# A minibinder for an XRE family regulator from Tahibacter amnicola

The target was an XRE family transcriptional regulator from Tahibacter amnicola.

Target sequence: MPNNDTLGSLITTARKAKGLSQKELAERVALSPQYLNDIEHDRRMPSSPEFVTQVARVLSLDADYLSFLADTWPDSLRRQIKSADDFTRLVTAFRRKQSGS

Starting binder sequence: DDFESFFRLLRSASKRAIRRFLRMMYKMVMKELRRVEENGGSEEKAEELREALSIIAEELRMLD

The two are predicted to dock like this:
Amino acid sequence: MPNNDTLGSLITTARKAKGLSQKELAERVALSPQYLNDIEHDRRMPSSPEFVTQVARVLSLDADYLSFLADTWPDSLRRQIKSADDFTRLVTAFRRKQSGS
Amino acid sequence: DDFESFFRLLRSASKRAIRRFLRMMYKMVMKELRRVEENGGSEEKAEELREALSIIAEELRMLD
């Protein structure tokens, strides 16, 4: 199973699974095909949070995971982290997941 | 709390992606620890954050 460890590879895989060309995806998210191609080949990182939202919607991807691959804090995590206690919860939850595997 | 749904997706992520996430977590916890220490925050909270940093560092080492 291809596990996509870059933003570009995940987008490429999901786009092809939906049967969309780069041009078709670019049109749906109001981007130039050249910009999308650069992102899919990992030559450029998106500069807009709207990119993540729109691409995730069109490709049926998890927006939080897509944000993570775009080197940004996922919005759902950012909204849940308000204090020191929240960071403790985050780290504890991560460790439980990793140690329990 | 929906950390679990995000971490469920991370379970299938590559080792490299998990390492990137751990580094991001480390930076964010370190930033919060500095904020607590500089603003005279609770020593209990500071110790919790230091423990969190220790945990993240160990997880990074284990991935190496």
């Amino acid at each position: 199973m291809p596990n996509n460890d870059t933003l570009g590879s995940l987008i490429t895989t999901a786009r092809k699974a939906k049967g969309l060309s780069q041009k078709e995806l670019a049109e749906r998210v109001a981007l130039s095909p050249q910009y999308l191609n650069d992102i899919e080949h990992d030559r450029r990182m998106p500069s807009s949070p709207e990119f993540v939202t729109q691409v995730a919607r069109v490709l049926s991807l998890d927006a939080d995971y897509l944000s993570f691959l775009a080197d940004t804090w996922p919005d759902s995590l950012r909204r849940q982290i308000k204090s020191a206690d929240d960071f403790t919860r985050l780290v504890t939850a991560f460790r439980r997941k990793q140690s329990g595997s | 709390d929906d950390f679990e749904s995000f971490f469920r997706l991370l379970r299938s992520a590559s080792k490299r992606a998990i390492r990137r996430f751990l580094r991001m977590m480390y930076k964010m916890v370190m930033k919060e620890l500095r904020r607590v220490e500089e603003n005279g925050g609770s020593e209990e909270k500071a110790e919790e954050l230091r423990e969190a940093l220790s945990i993240i560092a160990e997880e990074l080492r284990m991935l190496d």

Every structure and outcome here is a computational prediction, and none was measured at the bench.

## The target's C-terminal helix and its surroundings

The first design made R11W and K45Y in the starting binder, which served as the reference. Binder R11 had sat near the like charge of target K97, and K45 against target A84. Predicted affinity fell. The complex could not be modelled reliably, so any gain from removing the repulsion may have been outweighed by the bulk of either new ring.

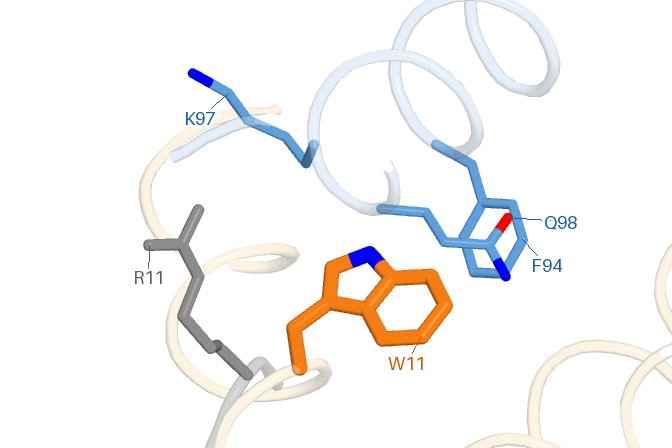
R11W beside target F94, K97 and Q98, with the old side chain gray, the new one orange and target residues blue. Dashes in these pictures mark polar contacts in a single prediction; only those that persist from model to model count as bonds in the text.

Next came S14A, at a binder loop residue that grazed target N3 and D5, and I55L, at one resting on target V91 and R95. The pair was predicted to diminish binding and left the binder's placement uncertain. Losing a hydroxyl or shifting a branch point could each have mattered.

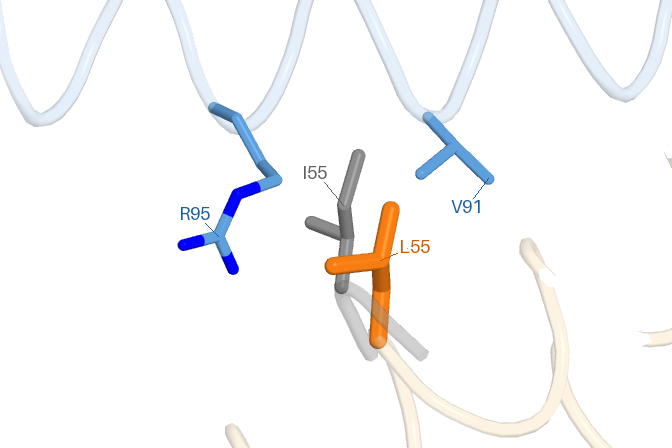
I55L with target V91 and R95.

D1I, F7M, L49Q and E59S were tried together. Binder D1 had no steady partner, F7 lay against target L90, A93, F94 and K97, L49 met target A84, and E59 touched target F94 and formed a salt bridge with R95. Predicted affinity fell sharply, and no dependable arrangement emerged. Giving up a salt bridge while altering hydrophobic contacts probably cost too much.

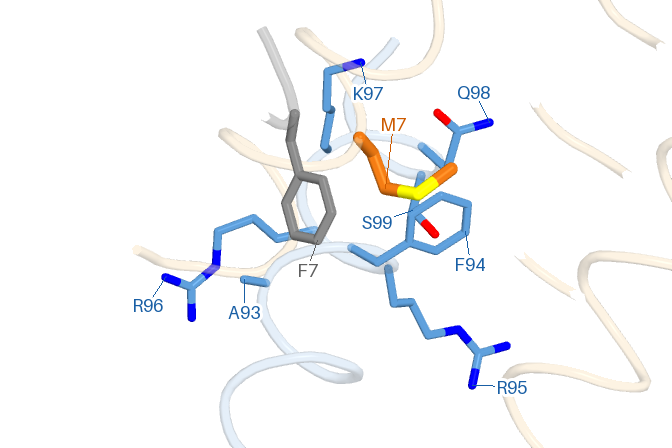
F7M overlaid on the reference pose, near target A93, F94 and K97.

## Around target F68 and L77

F3Q and F6Y altered neighboring rings on the binder's first helix. F3 had contacted target L77, Q80, I81, R89, L90 and A93, and F6 target D64, F68, P74 and L77. This was predicted to be strongly deleterious. No trustworthy complex resulted, perhaps because both changes brought polar groups onto a largely greasy surface.

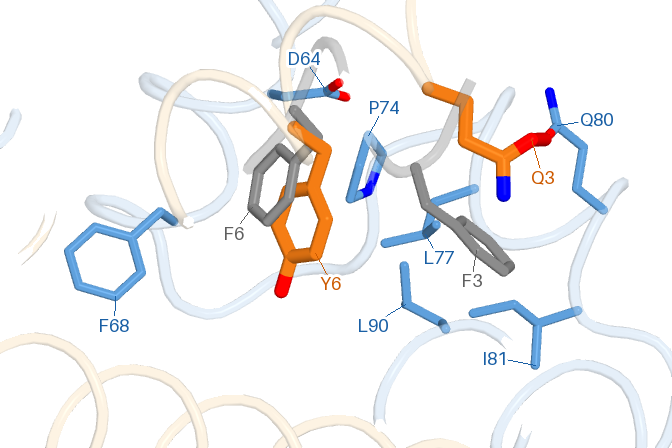
F3Q and F6Y with target F68, P74, L77 and L90.

Another design combined R20E with L49T. Binder R20 had a salt bridge to target D71 and a hydrogen bond to the L69 backbone, while L49 leaned on target A84. Predicted affinity dropped, with the docking left unresolved. Glutamate would be expected to repel target D71, though the smaller threonine may have contributed.

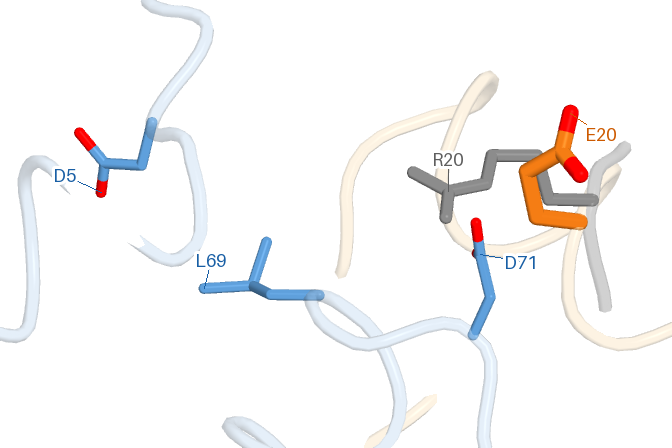
R20E with target D5, L69 and D71.

## The patch from target A84 to V91

E48Q and A52Q both lay in the binder's third helix, where E48 was close to the like charge of target D85 and A52 touched target V91. Together they were predicted to boost binding, and this design became the reference. Q48 now lay against target A84 and hydrogen-bonded to its backbone and to D85 and T88, while Q52 reached target T88 as well as V91. Trading repulsion for hydrogen bonds plausibly helped, enough to offset small contact losses in the binder's first helix.

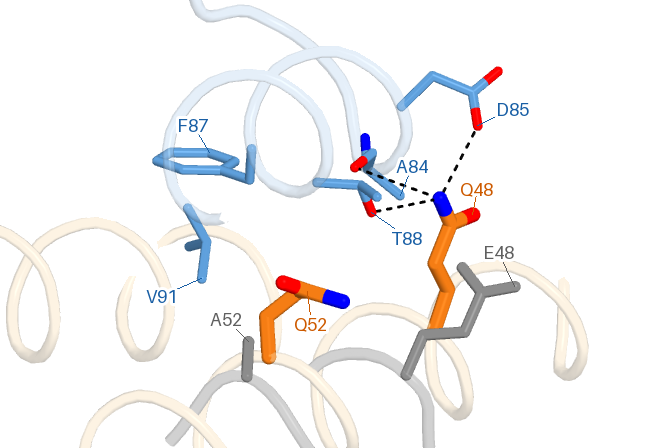
E48Q and A52Q with target A84, D85, T88 and V91.

## Along target Q80 and K97

The next design carried D2S, F3A, R8D and R11F. Binder D2 had hydrogen-bonded to target Q80, and F3 had covered target L77, I81, R89, L90 and A93. R8 had no steady partner, and R11 only brushed target K97. Predicted affinity rose, and all four changes were carried forward. D8 formed a salt bridge with target K97, and F11 settled against target F94, K97 and Q98, while S2 and A3 made only glancing contacts. The better match around the target lysine probably paid for those losses, and a ring at position 3 was evidently dispensable here.

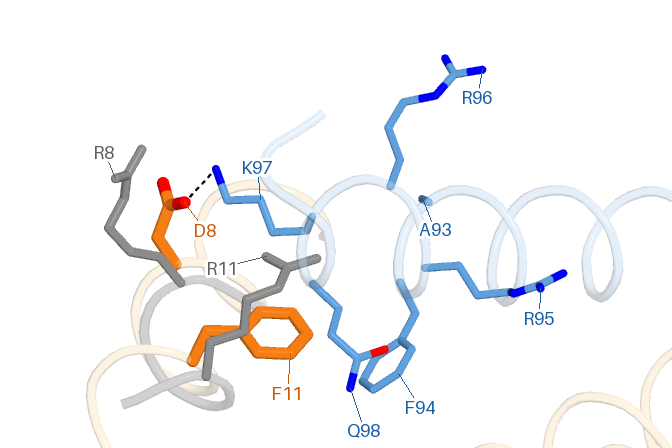
R11F and R8D with target F94, K97 and Q98.

F7V and A17V followed. Binder F7 still lay across target L90, A93, F94 and K97, whereas A17 just skimmed target Y65 and F68. The design was predicted to diminish binding greatly and gave no credible complex. Valine may have been too short at 7 or too bulky at 17, and it is a poor helix former in either place.

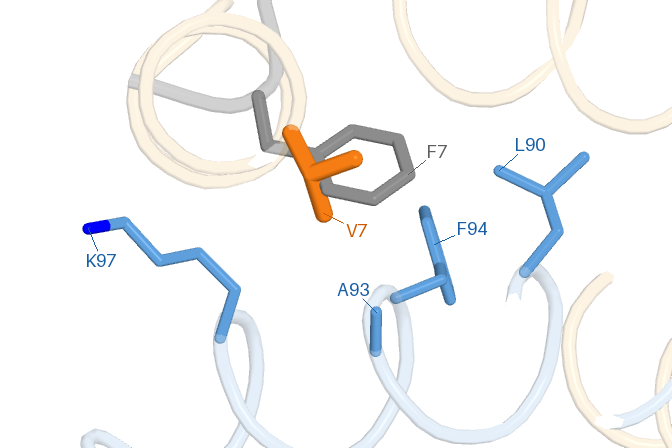
F7V overlaid on the reference pose, with target L90, A93, F94 and K97.

## Target F87 and V91

V29L and Q52M changed the binder residues touching target F87 and target T88 and V91, respectively. Predicted affinity fell steeply. Both new side chains kept the same partners, but binder M25 and I55 lost target V91, and M25 picked up W73. The replacements may have nudged their neighbors, although such modest shifts hardly explain so large a drop.

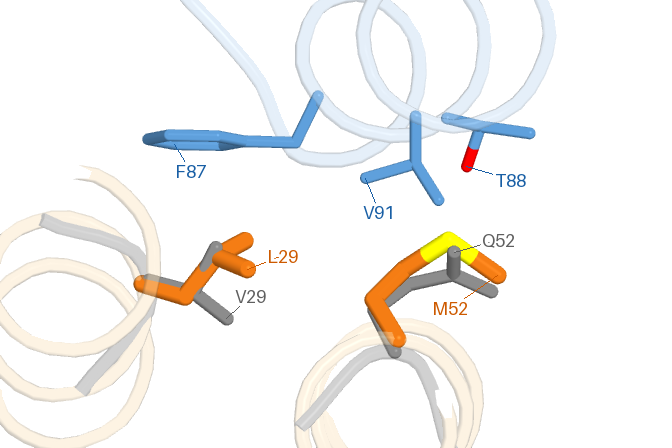
Q52M and V29L with target F87, T88 and V91.

## Target Y65, F68 and the flanking surface

L9V, A13F, F21Y and Q48R came as a set. Binder L9 had met target D62 and Y65, A13 had grazed target D5 and Y65, and F21 had nestled among target F68, W73, L77 and F94. Q48 held its hydrogen bonds to target D85 and T88. The set was predicted to be highly deleterious, and the binder found no convincing position. Burying a hydroxyl in that hydrophobic cluster was one plausible cause among several.

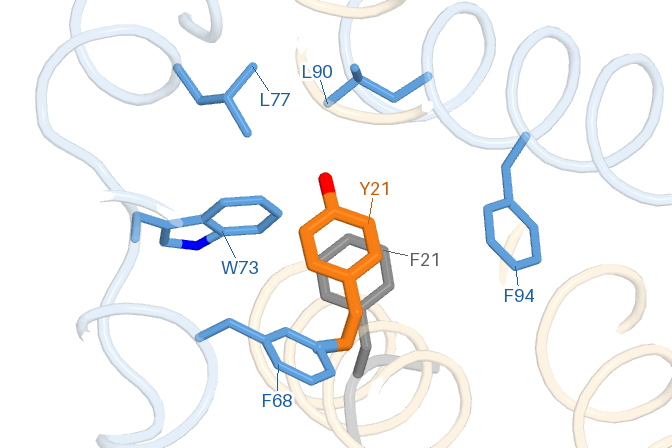
F21Y with target F68, W73, L77, L90 and F94.

D8W replaced the binder's salt-bridge partner for target K97, and A13Y replaced the small residue skimming target D5 and Y65. There was a large fall in predicted affinity, with no reliable model of the complex. The salt bridge was necessarily gone, and position 13 may lack room for a ring, as the earlier design with A13F also suggested.

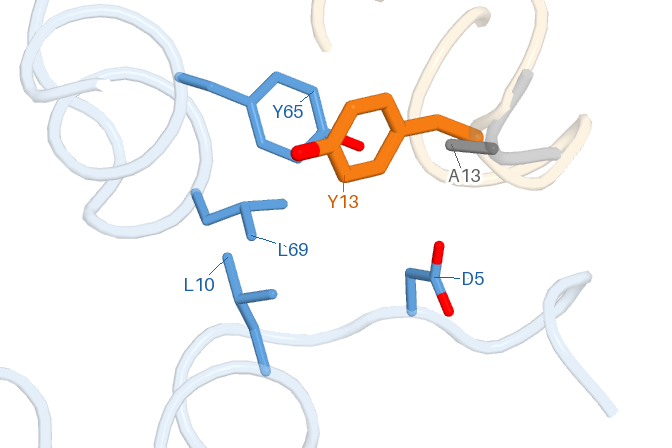
A13Y overlaid on the reference pose, with target D5, L10, Y65 and L69.

Then came F6V and R16S. Binder F6 had rested on target D64, Y65, F68 and P74, and R16 had scarcely reached target N3. These changes were predicted to diminish binding. V6 kept target D64 and F68 and gained L77 but lost Y65 and P74, while S16 had no steady partner. Binder L9 also slipped off target D62 and Y65. Although binder E4 gained a salt bridge with target R96, the smaller side chain at 6 probably left the first helix less well seated.

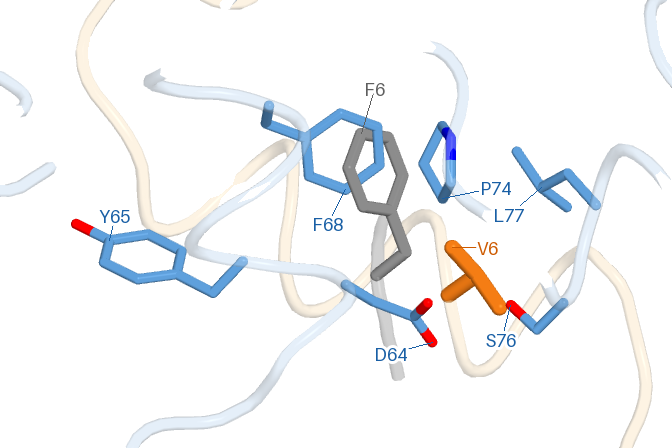
F6V with target D64, Y65, F68, P74 and L77.

A further design joined E4Q, L10F, F11Y and K45E. On the binder, E4 had lightly touched target K97, L10 had lain on target Y65 and F68, F11 on target F94, K97 and Q98, and K45 on target A84. Predicted affinity fell a long way, and the docking became uncertain. Crowding at 10, a hydroxyl at 11 or a new acid near target D85 could each have been responsible.

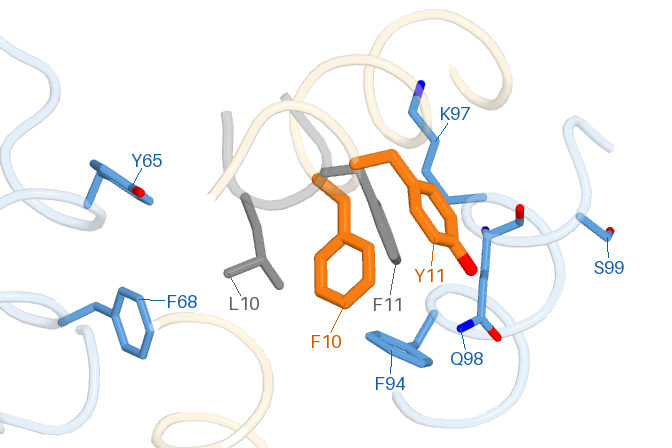
F11Y and L10F overlaid on the reference pose, with target Y65, F68, F94, K97 and Q98.

## Near target D71 and D5

L9R was paired with R20K. Binder L9 had contacted target D62 and Y65, while R20 had lain against target F68, hydrogen-bonded to the F68 and L69 backbone and formed a salt bridge with D71. The pair was predicted to be beneficial and gave the new reference. R9 retained target Y65, and K20 kept the salt bridge and lay along target F68 and L69 without the backbone bonds. Binder F6 also gained target L77, and M25 gained W73. Arginine may suit the acidic surroundings of target Y65, but it formed no salt bridge, so the reason for the gain remained unclear.

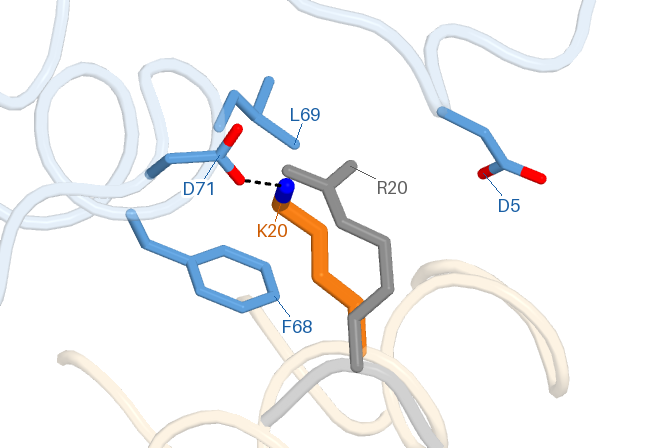
R20K with target D5, F68, L69 and D71.

F11Y was tried again, now with S14L. Binder F11 lay against target F94, K97 and Q98, and S14 by this point hydrogen-bonded to target D5. This was predicted to diminish binding severely, and no stable placement was found. Leucine could not make the serine's hydrogen bond, and tyrosine at 11 had now appeared in two unfavorable designs, though never alone.

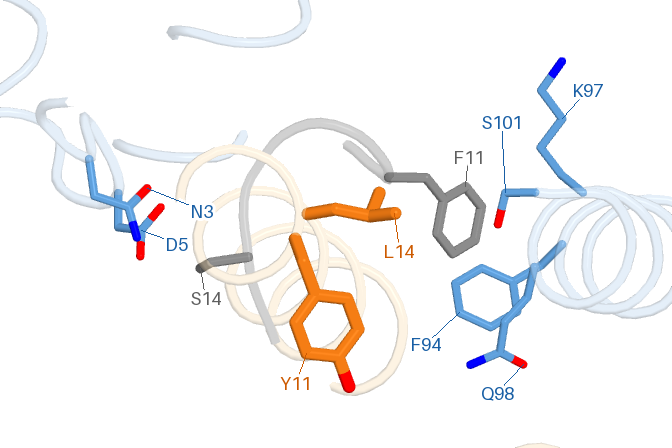
F11Y and S14L overlaid on the reference pose, with target N3, D5, F94, K97 and Q98.

D1V and K20W changed a binder residue that grazed target Q80 and the lysine that lay along target F68 and L69 and paired with D71. Predicted affinity dropped markedly, leaving the complex poorly defined. As with R20E, losing the positive charge opposite target D71 was a likely cause.

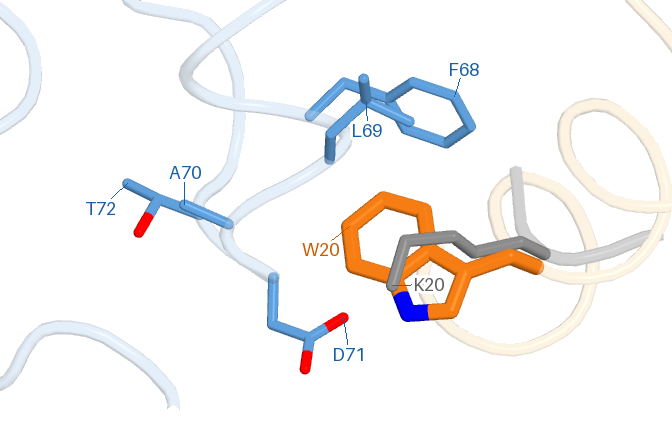
K20W overlaid on the reference pose, with target F68, L69 and D71.

## Between target L77 and F94

A3M and F7L altered adjacent turns of the binder's first helix. A3 had only brushed target L77 and Q80, while F7 had spanned target L90, A93, F94 and K97. Predicted affinity rose, and both changes were kept. M3 reached target L77 and L90, and L7 held A93, F94 and K97 while giving up L90. Binder M25 lost target V91. The two changes may have been complementary, with methionine covering surface that the smaller leucine vacated.

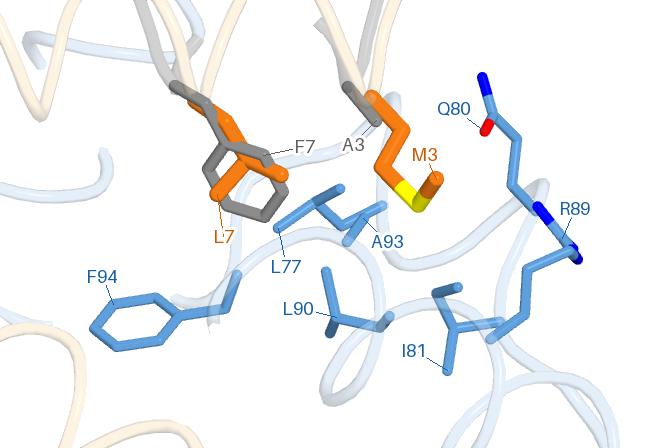
F7L and A3M with target L77, L90, A93 and F94.

## What the target wants

The design with A3M and F7L was the best overall, with a confidently modelled interface and predicted affinity far above the start. Relative to the starting binder it carried D2S, F3M, F7L, R8D, L9R, R11F, R20K, E48Q and A52Q.

Final binder sequence: DSMESFLDRLFSASKRAIRKFLRMMYKMVMKELRRVEENGGSEEKAEQLREQLSIIAEELRMLD

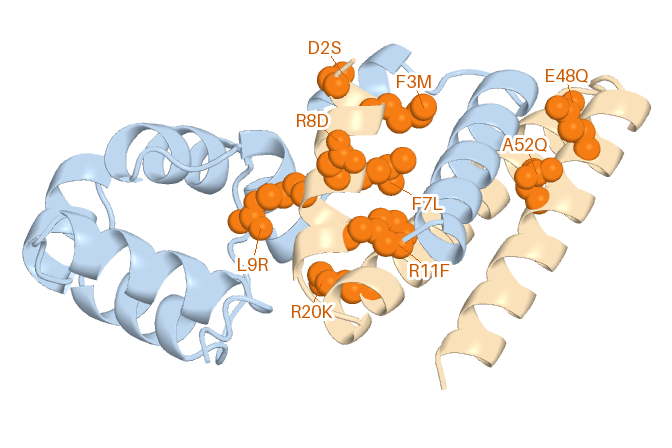
The final complex, with the target pale blue, the binder pale orange and side chains that differ from the start as orange spheres.

The predictions favored a hydrophobic center covering target F68, W73, L77, F87, L90, V91 and F94. Binder F6, L10, F21, M24, M25 and M28 supplied much of it, with V29, I55 and I56 toward one side, though several of these were never varied. Methionine at 3 with leucine at 7 suited the stretch from target L77 to F94, and phenylalanine at 11 suited F94, K97 and Q98.

Around the rim, the predictions favored matched charges and hydrogen bonds. That meant binder acids at 4 and 8 for target K97, a base at 20 for target D71, glutamate at 59 for target R95, serine at 14 for target D5, and glutamines at 48 and 52 beside target D85 and T88.

They disfavored like charges across the interface, lost salt bridges, tyrosine in place of the binder's contacting phenylalanines, valine at 6 or 7, and rings at 13. Every design changed several residues, so these preferences are inferences from combinations rather than effects of single side chains.